Nanobody variants against a Ruminococcus GNAT family acetyltransferase

The target is a GNAT family acetyltransferase from Ruminococcus, or possibly one domain of it: MRKNPASEVYDIPQYTYFEFGNTFTGSYGKLSYKIIPGENFTVQIWHSRLCSELADIEEEQTYPMTEDGFHEMLRWLETKAPTGK

The starting nanobody, numbered sequentially along the chain: DVQLVESGGGLVQPGGSLRLSCAASGFTFSSYSMGWFRQAPGKEREFIGAISYLTGKAYYAVSEKGRFTISRDNSKNTLYLQMNSLRPEDTAVYYCAALSGGFRPERIGYDIAYWGQGTLVTVSS

This is the structural model for those sequences.
Amino acid sequence: MRKNPASEVYDIPQYTYFEFGNTFTGSYGKLSYKIIPGENFTVQIWHSRLCSELADIEEEQTYPMTEDGFHEMLRWLETKAPTGK
Amino acid sequence: DVQLVESGGGLVQPGGSLRLSCAASGFTFSSYSMGWFRQAPGKEREFIGAISYLTGKAYYAVSEKGRFTISRDNSKNTLYLQMNSLRPEDTAVYYCAALSGGFRPERIGYDIAYWGQGTLVTVSS
């Protein structure tokens, strides 16, 4: 786990990581997710062990490429966290 | 043939200002985040700051404390470093760099795709 994650639920880097063009893929229980910077953030989720290129993407959302949009995206992603099991 | 060529270095008095340029060729400049580094005699190369290709926002090392400004002009394939309130401690060879997609400004650790050749800045009375 990173020292200063941007989410209380997920081990996600801070906004500046994405601002420099880095994608991030992570998981929380059975949930897998990918965050892609660009003109907007694109966030994708799925529930399999496949990487995002091979998985059936279940949901995809976009958010503005701003600090506020990033935190809005994180709030949405937190609603997707499994209830534990 | 990728080239990054810094210019604008020279001798400047303390308290002065200098603008460095970095002319890029041989790659798609607008697709790369760019950075500035410097190396003083007898010291390791030091990160100054970087500018994102996605947002155009600059990130600076804490030690710079607002004296330096990084900008870019994609239409001229050129990166700039404006240095104000120069001190003798700023004497160094200054390098521009094209940053790979692994750059992480919140962690000290970065991959450099291309380095410039360097330009000398000397701050002395």

All structures and binding changes here are computed predictions, not laboratory measurements.

Step 1 changes the binder's Ser33 to Glu, in CDR1. Against the target, this form is predicted to perform worse than the starting design. Neither can be placed reliably on the target, so contacts cannot explain the difference.

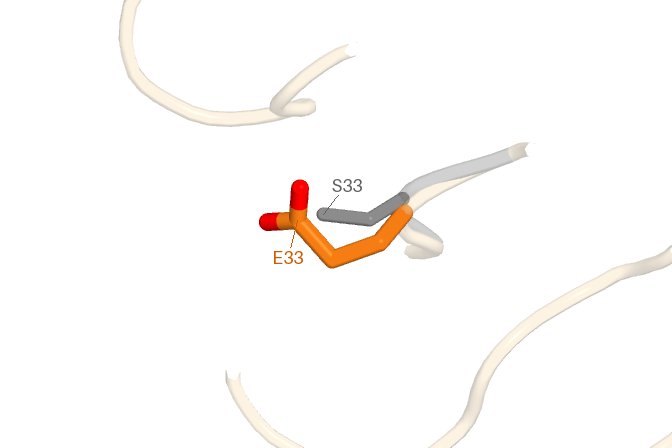
Ser33 to Glu, with the old binder laid onto the new pose, the old side chain gray and the new one orange; target residues, otherwise blue, are too distant to draw. The close-ups each come from a single predicted structure, whose polar contacts are dashed; the description keeps to bonds found in a majority of the models.

Step 2 changes Ser33 to Asn. The predicted consequence for complex formation is a large gain. The binder now takes up a defined position, with Asn33 lying against target Phe20 and hydrogen bonding to its backbone. The amide probably has the right reach for that bond. This variant becomes the parent sequence, the best so far and the basis for further replacements.

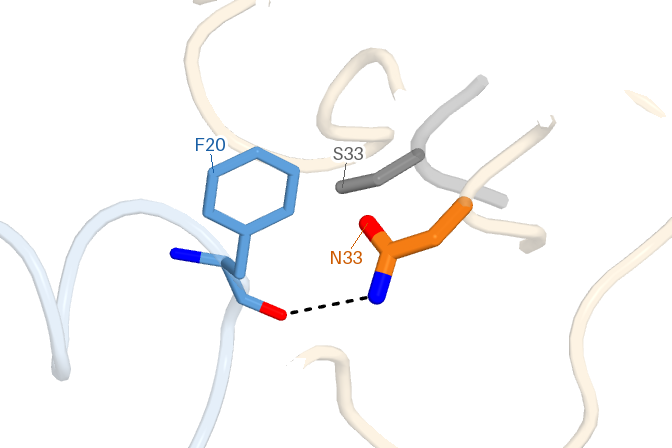
Ser33 to Asn, beside target Phe20.

Step 3 changes Phe103 to Ser, in CDR3. Edited this way, the binder is expected to bind less strongly than the parent sequence. Its backbone still hydrogen bonds to target Asn22, but the ring contact with target Phe20 disappears, a likely cause of the loss. Binder Thr55 also loses its bond to the backbone of target Glu19, and new packing by binder Ala50 and Tyr59 does not compensate.

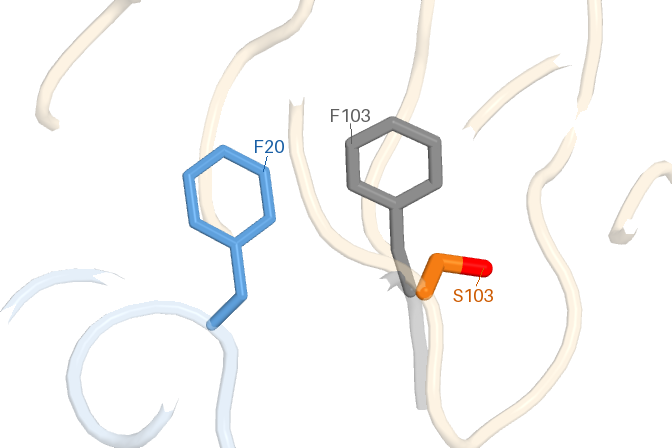
Phe103 to Ser, beside target Phe20.

Step 4 changes Ile51 to Leu, in CDR2. One would expect this variant to bind about as tightly as the parent sequence. Either side chain only grazes target Phe20, so exchanging these similar hydrophobic residues probably alters little. Ile51 stays.

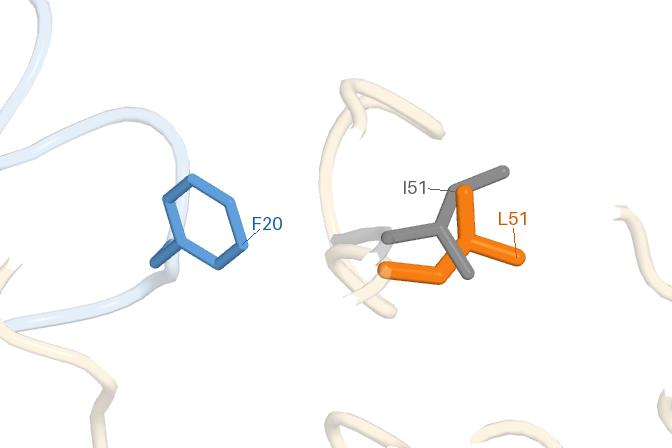
Ile51 to Leu, with target Phe20.

Step 5 changes Phe103 to Tyr. This form is predicted to perform worse against the target than the parent sequence. The contacts with target Phe20 and Asn22 survive, although binder Thr55 again loses its bond to the target's Glu19 backbone. The added hydroxyl may be awkward to accommodate, but the local contacts show no clear cause.

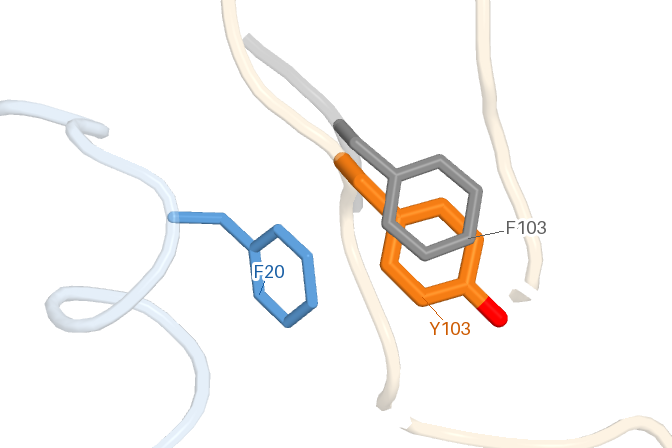
Phe103 to Tyr, with target Phe20.

Step 6 changes Lys57 to Tyr, in CDR2. The modelled effect on binding is a gain. Lysine lies along target Glu19 and forms a salt bridge with it, whereas tyrosine spreads over Thr16, Glu19 and Phe20 on the target helix. Binder Thr55 switches its hydrogen bond from the backbone of Glu19 to the side chain, and binder Glu106 gains a salt bridge with target Arg2. Broad coverage of the helix seems worth more than the lysine's charge. Tyr57 joins the parent sequence.

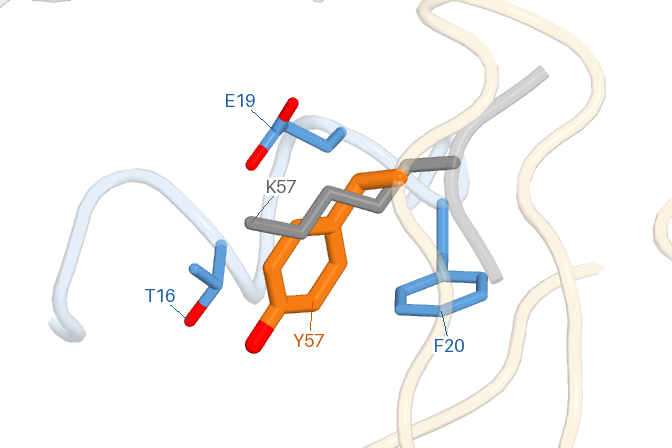
Lys57 to Tyr, with target Thr16, Glu19 and Phe20.

Step 7 combines Tyr53 to Trp and Tyr57 to Ile, both in CDR2. With these replacements, the binder is predicted to bind less strongly than the parent sequence. Trp53 meets target Gly21 as tyrosine does, while Ile57 keeps target Glu19 and Phe20 but misses Thr16. Among other shifts, the salt bridge to target Arg2 breaks. Reduced helix coverage may contribute, though neither replacement is tested alone.

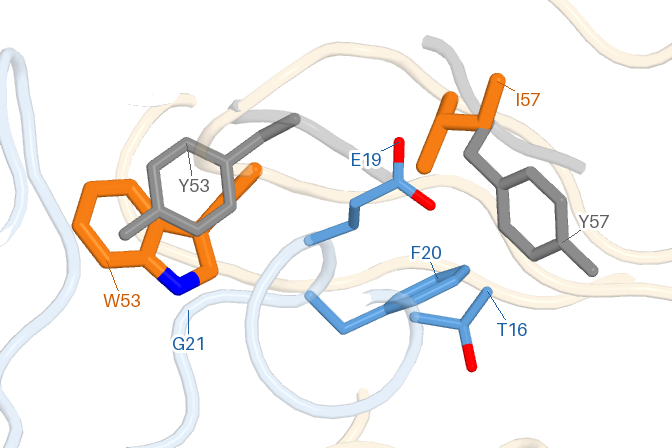
Tyr53 to Trp and Tyr57 to Ile, with target Thr16, Glu19, Phe20 and Gly21.

Step 8 combines Tyr57 to Gln and Phe103 to Asn. One would expect far weaker binding than with the parent sequence. No dependable arrangement of the complex emerges. Both original rings rest against target Phe20, so exchanging them for polar amides plausibly removes too much hydrophobic surface.

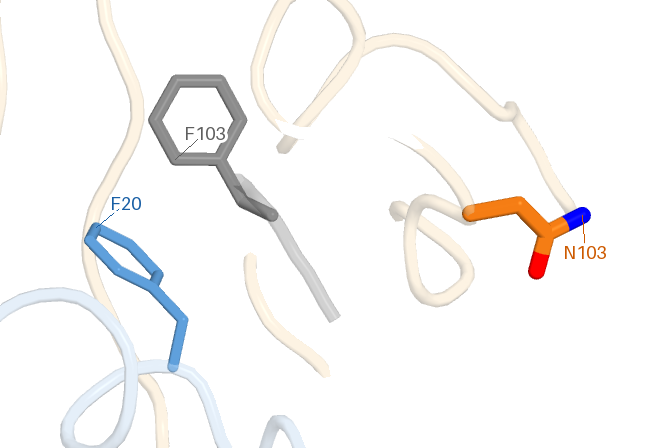
Phe103 to Asn near target Phe20, with the variant laid onto the earlier design's pose.

Step 9 combines Tyr57 to Arg and Phe103 to Met. Against the target, this form is computed to perform far worse than the parent sequence. Arg57 makes a salt bridge with target Glu19 but gives up Thr16 and Phe20. Met103 retains the contacts with target Phe20 and Asn22, while binder Tyr53 leaves target Gly21. Flexible chains may fit this surface less well than rings, but the two effects cannot be separated.

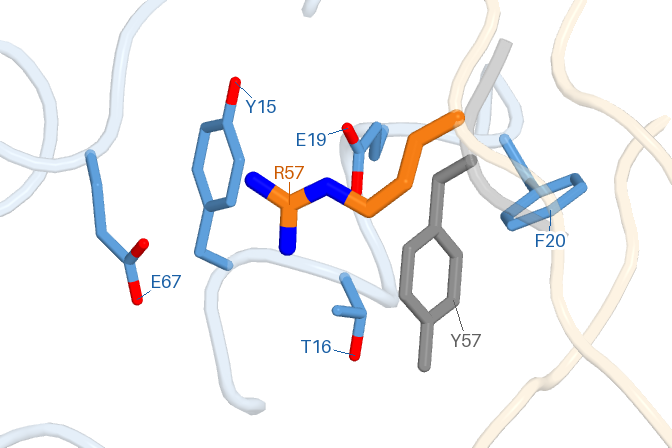
Tyr57 to Arg, with target Tyr15, Thr16, Glu19, Phe20 and Glu67.

Step 10 changes Thr55 to Asn, in CDR2. The predicted result for complex formation is a large loss. Both residues sit against target Glu19 and hydrogen bond to it, so the contacts do not account for the drop. Threonine's compact, branched shape may suit this spot better.

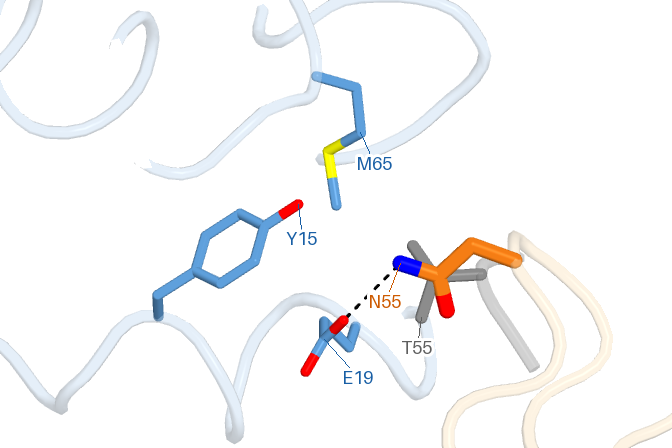
Thr55 to Asn, with target Tyr15, Glu19 and Met65.

Step 11 changes Thr55 to Tyr. So edited, the binder is expected to bind far less strongly than the parent sequence. Tyrosine reaches target Met65 and the backbone of Glu39, but bonds to Glu19 through its own backbone instead of its side chain. Binder Ser52 shifts its bond from the Glu19 backbone to the side chain, and binder Leu54 loses target Pro37. The extra bulk probably disturbs the seating of CDR2.

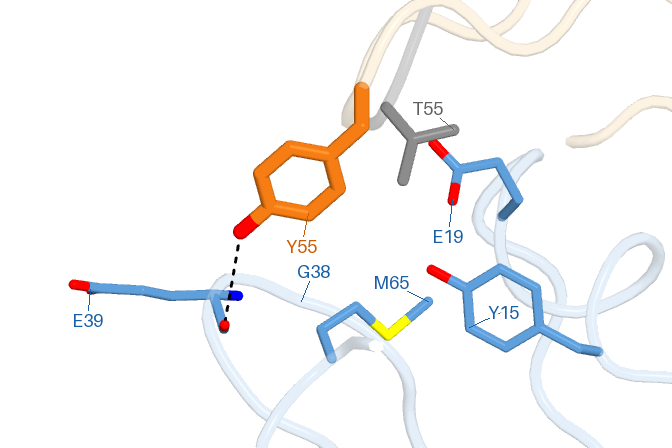
Thr55 to Tyr, with target Tyr15, Glu19, Gly38, Glu39 and Met65.

Step 12 combines Arg107 to Tyr and Ile108 to Glu, in CDR3. One would expect this variant to bind more tightly than the parent sequence. Neither position touches the target consistently, before or after. However, binder Arg104 now lies against target Asn22 and hydrogen bonds to it, and binder Pro105 gains contact with target Thr16. The benefit therefore looks indirect, perhaps through loop shape, and cannot be assigned to either replacement. Both enter the parent sequence.

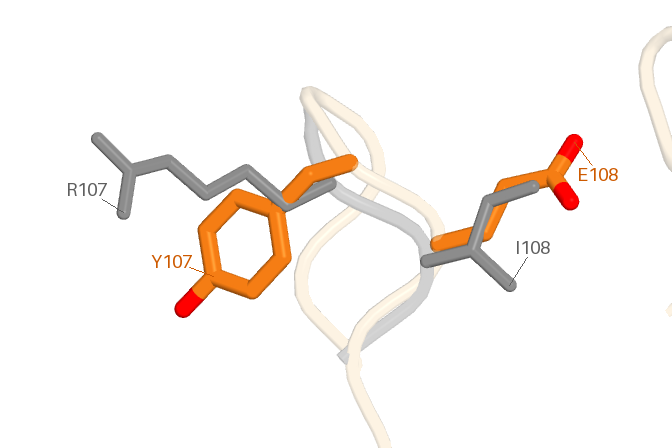
Arg107 to Tyr and Ile108 to Glu, with no target residue near enough to draw.

Step 13 combines Tyr57 to Gly in CDR2 and Pro105 to Ala in CDR3. This form is predicted to perform worse than the parent sequence. Tyr57 covers target Thr16, Glu19 and Phe20, and Pro105 covers Thr16, Tyr17 and Phe20, whereas the smaller residues merely brush the helix. Lost packing and looser loops are both plausible causes, with each replacement's share unknown.

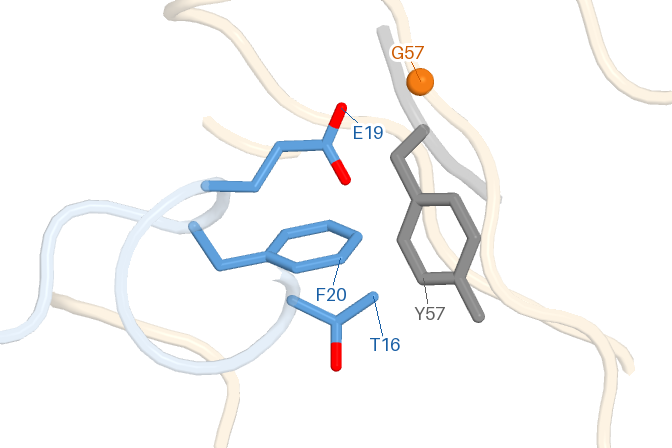
Tyr57 to Gly, with target Thr16, Glu19 and Phe20.

Step 14 changes Gly102 to Glu, in CDR3. The computed consequence for binding is a loss. Glycine only skims target Phe20 and Asn22. Glutamate settles against Asn22, but binder Arg104 loses its hold on that residue and binder Pro105 loses Phe20. A side chain here may crowd the loop or restrict a backbone shape that glycine allows.

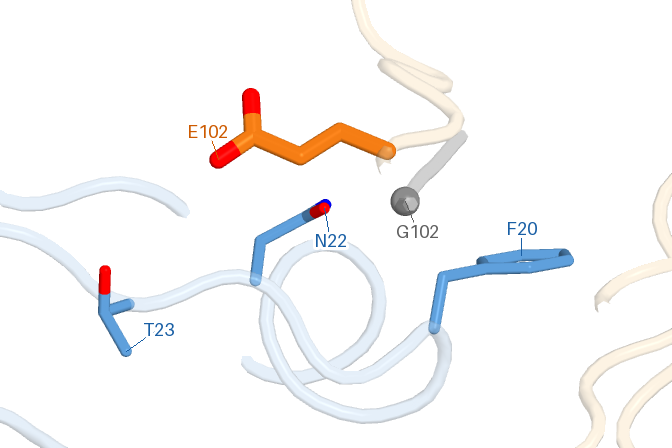
Gly102 to Glu, with target Phe20, Asn22 and Thr23.

Step 15 changes Phe103 to Ser again, now in the current parent sequence. With this replacement, the binder is predicted to bind far less strongly. Where phenylalanine engages target Phe20 and Asn22, the serine variant has no reliable docking position at all. The replacements adopted since step 3 apparently do not make the ring dispensable.

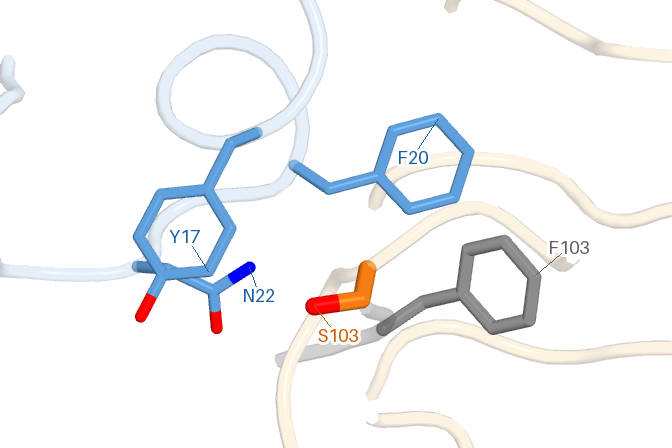
Phe103 to Ser, with target Tyr17, Phe20 and Asn22.

Step 16 changes Thr55 to Arg. One would expect much weaker binding than with the parent sequence. Despite its charge, arginine forms no salt bridge with target Glu19, bonding to it through its own backbone and reaching over to the backbone of target Met65. As with tyrosine, binder Ser52 shifts its bond and Leu54 loses target Pro37, again suggesting a site suited to a compact residue.

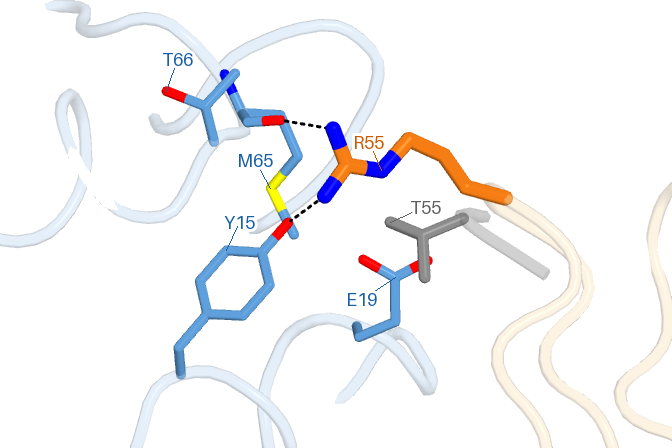
Thr55 to Arg, with target Tyr15, Glu19, Met65 and Thr66.

Step 17 changes Phe103 to Asn on its own. Against the target, this form is predicted to fare far worse than the parent sequence. The complex loses its defined arrangement even with binder Tyr57 present. A small polar amide presumably cannot stand in for the ring against target Phe20.

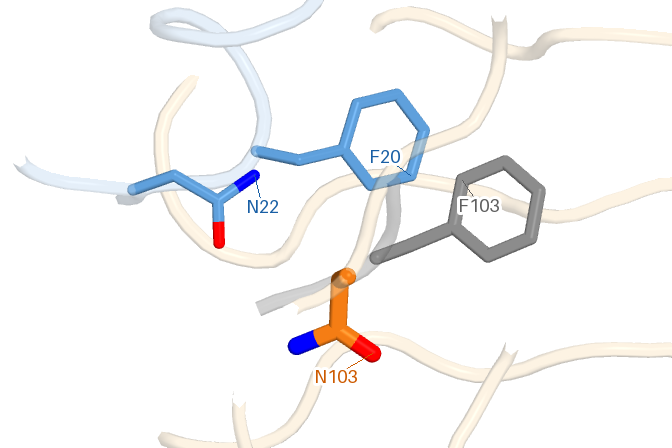
Phe103 to Asn, with target Phe20 and Asn22.

Step 18 changes Gly102 to Asn. The modelled effect on complex formation is a loss. Asparagine presses against target Asn22, which glycine hardly reaches, while binder Glu106 loses its packing against target Arg2. Binder Arg104 keeps its contacts this time, so a need for glycine's small size or backbone freedom best fits both replacements at this position.

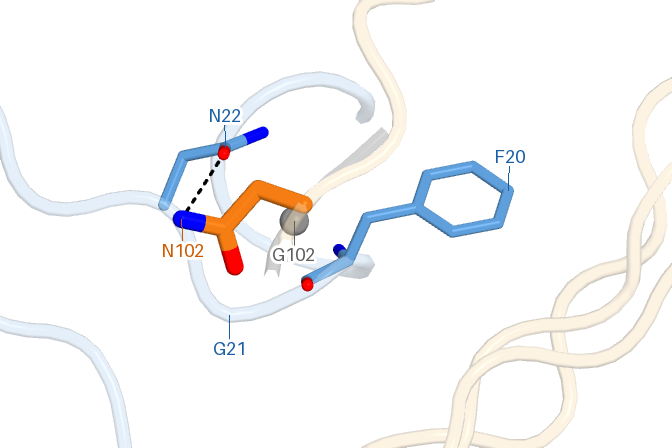
Gly102 to Asn, with target Phe20, Gly21 and Asn22.

Step 19 changes Asn33 to Val. Edited this way, the binder is expected to bind far less strongly than the parent sequence. Valine still touches target Phe20, but its side chain cannot hydrogen bond to the backbone there, and binder Ala50 loses contact with Phe20. Together with the serine and glutamate results, this suggests a need for a hydrogen bonding group of the right reach.

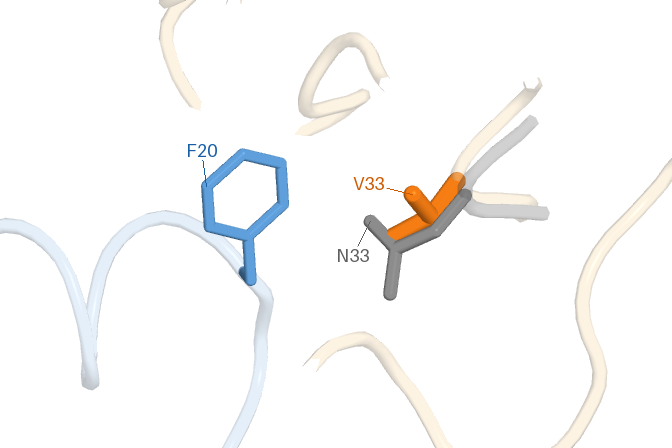
Asn33 to Val, beside target Phe20.

The best design overall carries Ser33 to Asn, Lys57 to Tyr, Arg107 to Tyr and Ile108 to Glu. It has a confidently modelled interface and is predicted to bind far better than the start.

Its sequence is: DVQLVESGGGLVQPGGSLRLSCAASGFTFSSYNMGWFRQAPGKEREFIGAISYLTGYAYYAVSEKGRFTISRDNSKNTLYLQMNSLRPEDTAVYYCAALSGGFRPEYEGYDIAYWGQGTLVTVSS

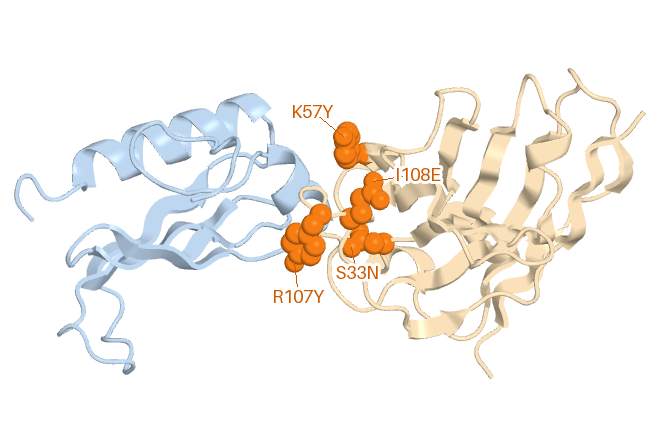
The whole final complex, with the target pale blue, the binder pale orange and the side chains that differ from the start as orange spheres.

The predictions favor a binder that surrounds target Phe20 and covers the adjoining helix. That means asparagine at binder position 33 to bond to the Phe20 backbone, phenylalanine at 103 against Phe20, and tyrosine at 57 across Thr16, Glu19 and Phe20, supported by binder Ala50, Tyr59 and Pro105. Around this patch, they favor Ser52 and a compact Thr55 bonding to target Glu19, Arg104 at target Asn22, and Glu106 paired with target Arg2. In CDR3 they also prefer glycine at 102 and the Tyr107 and Glu108 pair, which probably act through loop shape.

They disfavor larger residues at 55, added side chains at 102, small polar residues or even tyrosine at 103, and giving up the ring at 57 for a salt bridge. On this target, a new contact is a poor guide to predicted binding unless the neighboring contacts are checked too.